The binder covers a patch of DNA polymerase III subunit epsilon from Halomonas made up of an exposed strand bearing arginines, a proline-containing loop, and neighbouring helical surface rich in hydrophobic side chains. It is a minibinder of 69 residues.

Target sequence: MQLTTRHFSLFGGSLRSLFKRESDRRRLAGSPFEWLFHPYLGEELVALAFRFAPTDPILSVAAVVFNERRVLTQNAWVATLADRHTVARRALRRHQVEHPTPALMAPTAENIATLAEFIGNRPVVGWGLDQTLGPVNRLFDQRLGFELPNAQVDIERLYQRRQKRSSIDPRLAPDLDQALRHARLTPPGATSLLGEASACALLYMRLTRDAALEA

Starting binder sequence: MYDLFDELLKEDGSVPSLELQDNTIIFSISKDSLEKFLERHKKNVKVKEISDGEYLISAKNEKLIVEII

Predicted complex (target, then binder):
């Protein structure tokens, strides 16, 4: 009965995200991006890793497709997004040395659309994804007119839940390297962004297999 | 820094992948791709056959188990 005593409004940011996704879906009906909002019924996921420059509009992305058994390492999208004509040259070179990628692309709608199409409507997985998708979504919204509608798994949260982190000082959150060591995983490519995305996929596989065994 | 994973990924011709078997990460690659990799990197890479079709590749402080598919 009193589901109607007040308007649907309880979690402003969360509710705004839901309204944003529905608004985007309606606006994009009939566009080339409509299918991104369809439910995904397959078994693939996309692991994501990002590196942002501190102050400059430079973003490196690695995305790799995986399933419950394998990281499909040749099915990857890896690039640095920066407009080389407007970004300080020294800032870009520093970023590229610290976070090398095989490609440099201007962050145009066309180039960002290739990333959106690569991800498709598959679930996305990443370390600290709850924190890192905000800036990425602002870029997508600015260039493509929508935020990524994909289901998300933040591996940092999943790992912390499995480690019963409720009793640990929240200021001492582990990083991905610590999580991998605790899981006794030594993924290849520790210094590359693709290697980081692959490591997230492997950690996801490990955590989901462990949960299945406990069930 | 030498990155074994990135160098192996440059070897096209098959669909390489990473698999998790218990605590072991295995990089699957075609025989042709592995042979090309070893020829190009023989000065920097050591290889040891663990069993038929399975190799341990070492470079500096990085090791990787590779399986032929």

All structures and binding effects described here are computed, and however reasonable they seem, none has been measured. Each mutant is built on and compared with the reference, the best design so far.

In the starting model, the binder's first strand runs along target Arg69 to Gln74. Its first helix and adjoining loops meet the target around Pro188 to Gly195, while binder Leu20 and Ile25 lie against the region around target Leu185, Leu202 and Met205.

The mutant p.Glu19Gln/p.Phe27Tyr scores far below the starting design. In the reference, binder Glu19 on the first strand forms salt bridges with target Arg69 and Arg70, and binder Phe27 on the second strand only grazes target Thr73. The mutant cannot be placed reliably on the target, so its contacts are unknown. Glutamine keeps the shape of glutamate without the charge that suits the arginines, a plausible cause of the drop, although the added tyrosine hydroxyl may also matter.

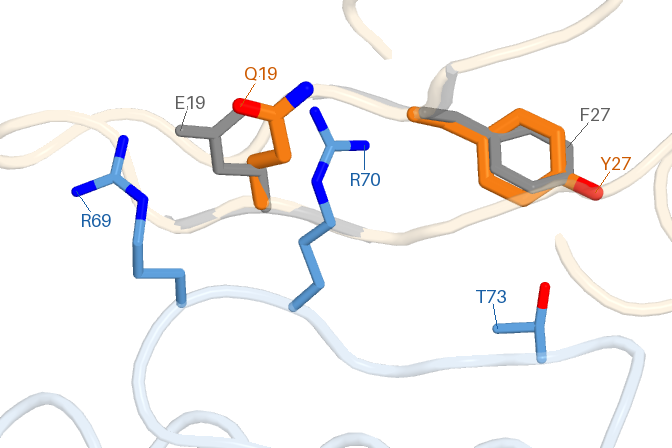
The site of p.Glu19Gln/p.Phe27Tyr, with old side chains in gray, new ones in orange, and target Arg69, Arg70 and Thr73 in blue. Dashes in these pictures mark polar contacts in a single prediction; the text counts only contacts that most of the models share.

With p.Asp22Trp, the modelled interface deteriorates sharply. Binder Asp22 sits in the loop between the first two strands and has only marginal contact with target Arg206. The tryptophan version yields no dependable binding geometry, which so slight a contact does not explain. One possibility is that this short turn suits aspartate, a common turn residue, much better than a bulky aromatic.

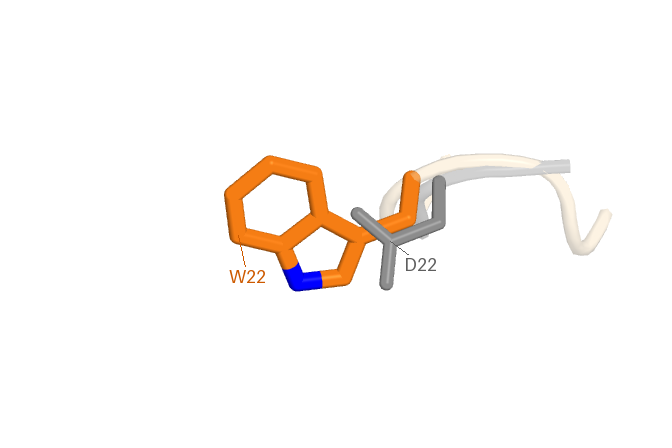
The site of p.Asp22Trp, with no target residue near enough to be drawn.

The pair p.Leu9Lys/p.Glu19Gln is predicted to destabilize the complex severely. Binder Leu9, in the loop after the first helix, rests against target Thr73 and Leu194. Lysine brings a charge to that largely nonpolar spot, while binder Glu19 again loses the charge that pairs with target Arg69 and Arg70. No trustworthy pose emerges. Both mutants containing Gln19 fare badly, but neither isolates its effect.

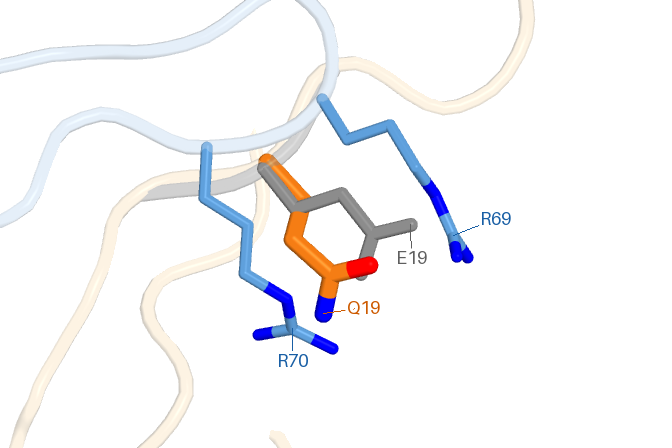
The p.Glu19Gln substitution beside target Arg69 and Arg70.

For p.Glu11Pro, the predicted effect is positive. Binder Glu11 is a loop residue with no persistent target contact, whereas proline there lies against target Pro102 and Leu194. The contacts of the first helix shift too. Binder Phe5 exchanges target Pro188 and Gly189 for Leu202, and binder Asp6 gains contact with target Ala190 and a hydrogen bond to the Thr191 backbone. Binder Ser17 stops leaning on target Arg70. Proline probably helps by offering a nonpolar ring to a nonpolar patch and by restricting the loop. This mutant becomes the reference.

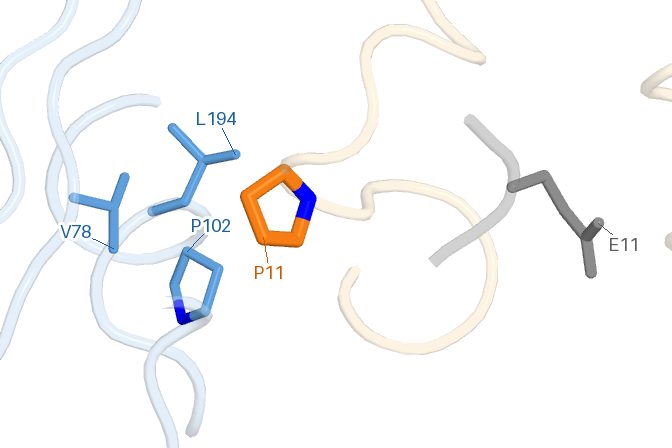
The p.Glu11Pro substitution with target Val78, Pro102 and Leu194, the old binder superimposed on the new pose.

The substitution p.Ile25Phe is expected to hurt greatly. Binder Ile25 projects from the second strand onto target Pro187 and Leu202, and with phenylalanine the binder has no well-defined placement. Since both side chains are hydrophobic, the likely problem is shape: a long, rigid ring may not fit where a compact branched side chain does.

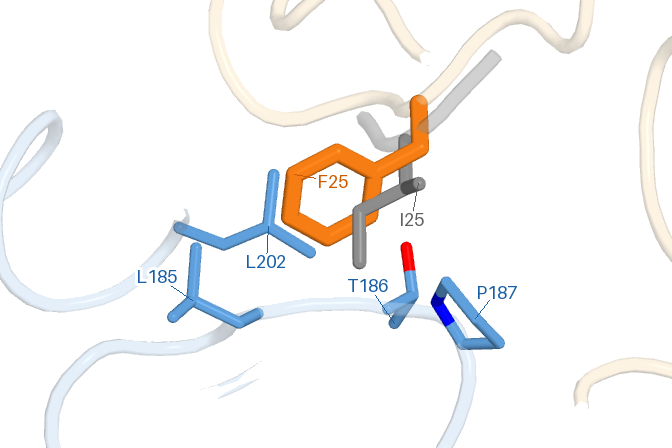
The p.Ile25Phe substitution among target Leu185, Thr186, Pro187 and Leu202.

A mutant carrying p.Leu9Trp scores far below the reference. Binder Leu9 still touches target Thr73 and Leu194 in the reference, while the tryptophan version cannot be positioned with confidence. Hydrophobicity alone appears insufficient here, and the indole may be too large for the space.

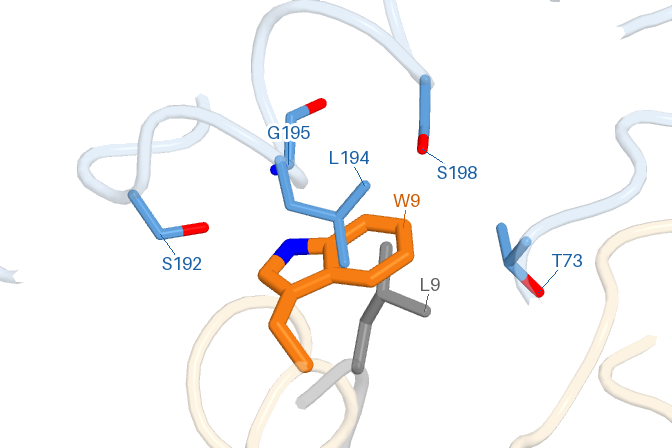
The p.Leu9Trp mutant overlaid on the earlier design's pose, with target Thr73, Ser192, Leu194, Gly195 and Ser198.

Together, p.Ser17Asp/p.Asp22Glu have a strongly negative predicted effect. Binder Ser17, on the first strand, hydrogen-bonds to target Arg70, touches Leu72 and bonds through its backbone to Thr73. Aspartate keeps the Leu72 contact and bonds to the Thr73 backbone, but loses the link to Arg70 despite its complementary charge. Next door, binder Pro16 loses its backbone pairing with target Thr73 and Gln74, along with its packing against Gln74. Binder Glu22 makes the same backbone hydrogen bond to target Arg206 as Asp22 does in the reference. The losses suggest disturbed strand pairing around position 17, though neither substitution is tested alone.

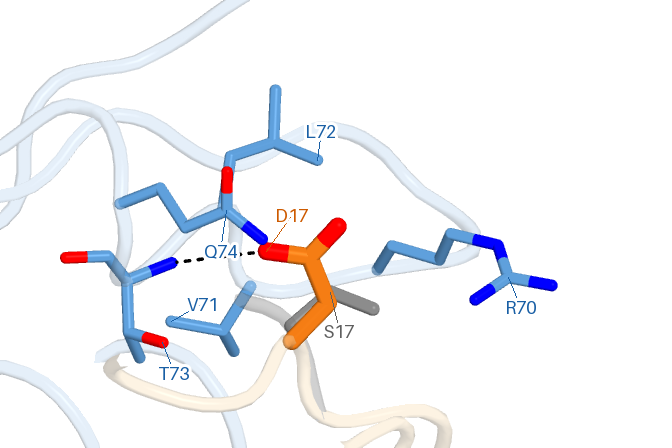
The p.Ser17Asp substitution alongside target Arg70, Val71, Leu72, Thr73 and Gln74.

The modelled interface deteriorates markedly with p.Leu9Gln. Glutamine still reaches target Thr73 but gives up the contact that leucine makes with Leu194. Binder Phe5 also loses target Leu202, and binder Asp6 loses target Ala190 and its bond to the Thr191 backbone, which binder Asp3 now bonds to instead. Taken with the tryptophan mutant, and less directly the lysine one, this suggests that position 9 needs a side chain that is both nonpolar and moderate in size.

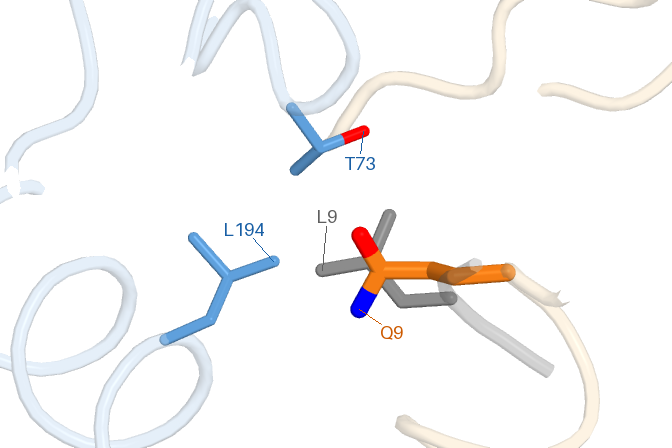
The p.Leu9Gln substitution with target Thr73 and Leu194, the old binder superimposed on the new pose.

The mutant p.Leu64Ile scores about level with the reference. Binder Leu64, on the fifth strand, touches target Pro188 in the starting design, but has no lasting contact in the current reference, and neither does isoleucine. An exchange of similar side chains at the margin plausibly changes little. Leucine is retained.

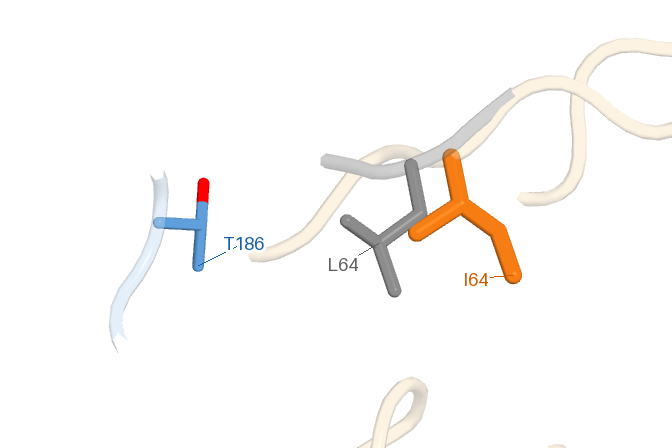
The p.Leu64Ile substitution near target Thr186.

Introducing p.Val15Thr is predicted to destabilize the complex substantially. Binder Val15, just before the first strand, hydrogen-bonds through its backbone to target Thr73, whereas threonine lies against target Gln74 instead. Binder Pro16 loses its backbone pairing with target Gln74, binder Leu9 loses target Leu194, and binder Asp6 no longer nestles against target Thr191. A new contact between binder Phe5 and target Ala190 does not compensate. Threonine is nearly the shape of valine, so its polar hydroxyl may unsettle the loop that positions both helix and strand.

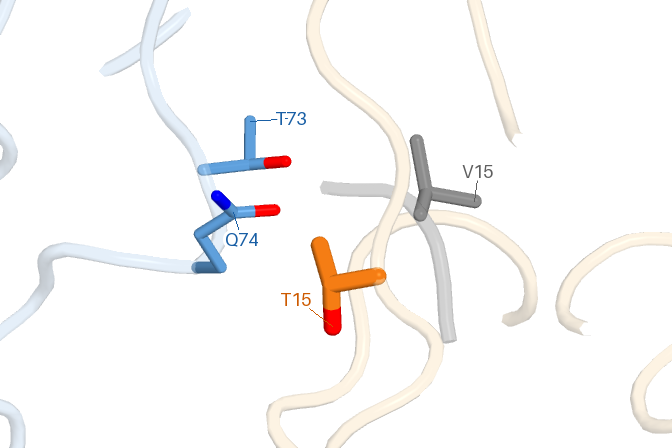
The p.Val15Thr substitution next to target Thr73 and Gln74.

For p.Lys63Arg, the predicted effect is essentially neutral. Binder Lys63 on the fifth strand only brushes target Thr186, and arginine finds no consistent partner. With the charge conserved and the position peripheral, there is probably little to gain or lose, and the reference stays as it is.

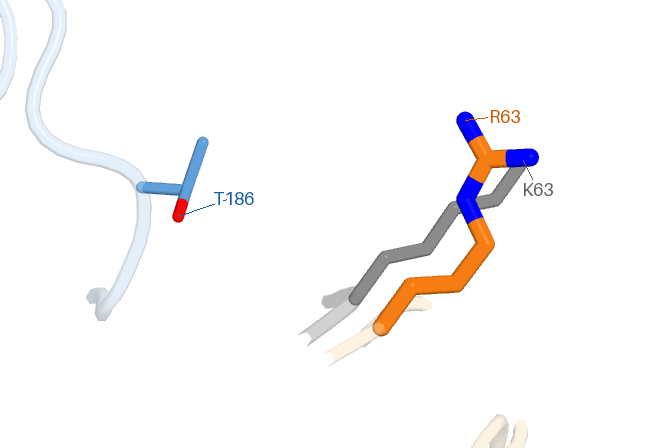
The p.Lys63Arg substitution near target Thr186.

The change p.Phe5Leu is expected to hurt considerably. From the first helix, binder Phe5 reaches target Pro187, Gly195, Ser198 and Leu202, spanning loop and helix. Leucine touches target Pro188 instead. Binder Asp6 also loses its packing against target Ala190 and Thr191 and its hydrogen bond to the Ser192 backbone. The aromatic ring seems to fill this site in a way that leucine cannot, and may thereby hold its neighbour in place.

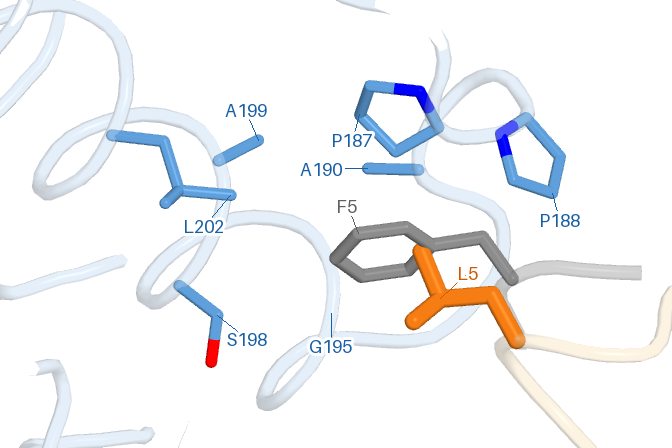
The p.Phe5Leu substitution among target Pro187, Pro188, Ala190, Gly195, Ser198, Ala199 and Leu202.

With p.Leu18Asn, the design scores far below the reference. Binder Leu18, in the middle of the first strand, pairs its backbone with target Val71 and rests against Val71 and Thr73. The mutant settles into no reliable pose. Asparagine could in principle make the same backbone bond, but it is polar and less suited to strands, so it probably weakens both the packing and the strand itself.

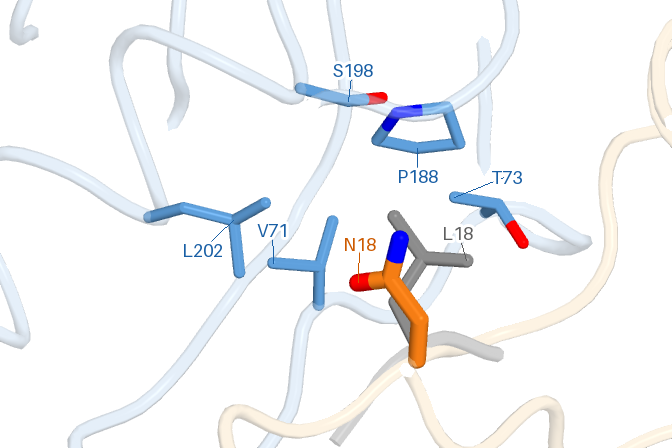
The p.Leu18Asn substitution with target Val71, Thr73, Pro188, Ser198 and Leu202.

The modelled interface improves with p.Pro16Gln. At the start of the binder's first strand, glutamine keeps the backbone pairing that proline makes with target Thr73 and Gln74. The gains lie nearby: binder Val15 now pairs with the backbone of target Gln74, and binder Pro11 reaches target Val78, although binder Ser17 loses its backbone bond to target Thr73. Removing the proline ring may let this segment adjust to the target strand, an explanation that needs no special role for the glutamine amide. The new reference carries both Pro11 and Gln16.

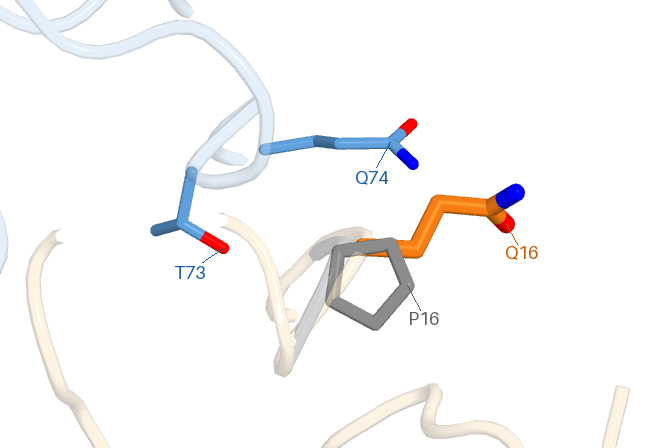
The p.Pro16Gln substitution beside target Thr73 and Gln74.

The substitution p.Asp3Ala is expected neither to help nor to hurt appreciably. Binder Asp3, ahead of the first helix, now only skims target Pro188 to Thr191, and alanine makes no sustained contact. Binder Asp6 loses its contact with target Ala190 at no evident cost. The carboxylate at position 3 appears dispensable, but alanine offers no advantage and is not carried forward.

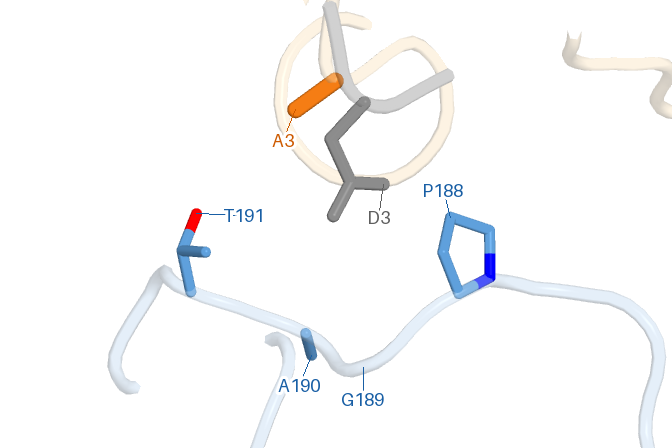
The p.Asp3Ala substitution by target Pro188, Gly189, Ala190 and Thr191.

The combination p.Asp3Asn/p.Ser28Glu is predicted to stabilize the complex. Where aspartate only skims the target loop, binder Asn3 hydrogen-bonds to the backbone of target Gly189, plausibly because its amide can act as a donor. On the second strand, binder Ser28 hardly reaches target Arg70, whereas the longer, charged glutamate forms a salt bridge with it. Binder Ser17 loses its hydrogen bond to that arginine, and binder Leu20 gains backbone pairing with target Arg69. Either substitution could account for the gain, and both are kept.

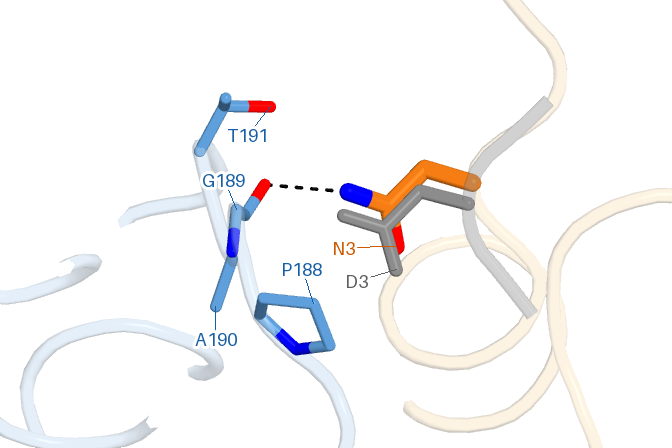
The p.Asp3Asn substitution by target Pro188, Gly189, Ala190 and Thr191.

The best design overall is p.Asp3Asn/p.Glu11Pro/p.Pro16Gln/p.Ser28Glu. It scores far above the starting design, and its interface is predicted with confidence.

Final binder sequence: MYNLFDELLKPDGSVQSLELQDNTIIFEISKDSLEKFLERHKKNVKVKEISDGEYLISAKNEKLIVEII

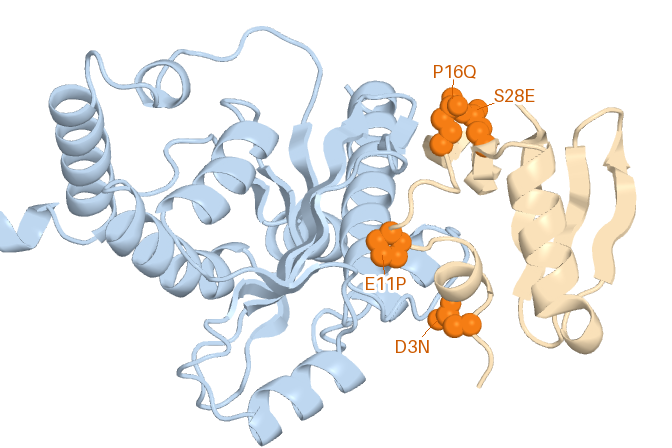
The whole final complex, with the target in pale blue, the binder in pale orange, and side chains that differ from the start as orange spheres.

Against this target, the predictions favor a binder whose residues 15 to 20 pair through the backbone with target Arg69, Val71, Thr73 and Gln74. That segment does best with valine at 15, glutamine rather than proline at 16, and leucine at 18. Around it they favor closely fitted nonpolar side chains: an aromatic ring at binder position 5 near target Pro187 and Gly195, leucine at 9 against target Thr73 and Leu194, proline at 11 against target Val78 and Pro102, and isoleucine at 25 against target Pro187 and Leu202. Binder Leu20, never varied, covers target Leu185, Met205, Arg206 and Arg209.

On the polar side, the favored design sets glutamate at binder position 19 against target Arg69 and Arg70, another at 28 against Arg70, and asparagine at 3 against the target Gly189 backbone, although the evidence for each comes from paired substitutions. Binder Asp6 bonds to target Thr191 and Ser192, and binder Asn23 to target Arg206, with no alternatives tested. Conservative changes at binder positions 63 and 64 make little difference. The predictions argue against polar replacements at 9, 15 and 18, bulky aromatics at 9, 22 and 25, leucine in place of the ring at 5 and, less certainly, aspartate at 17 or loss of the charge at 19.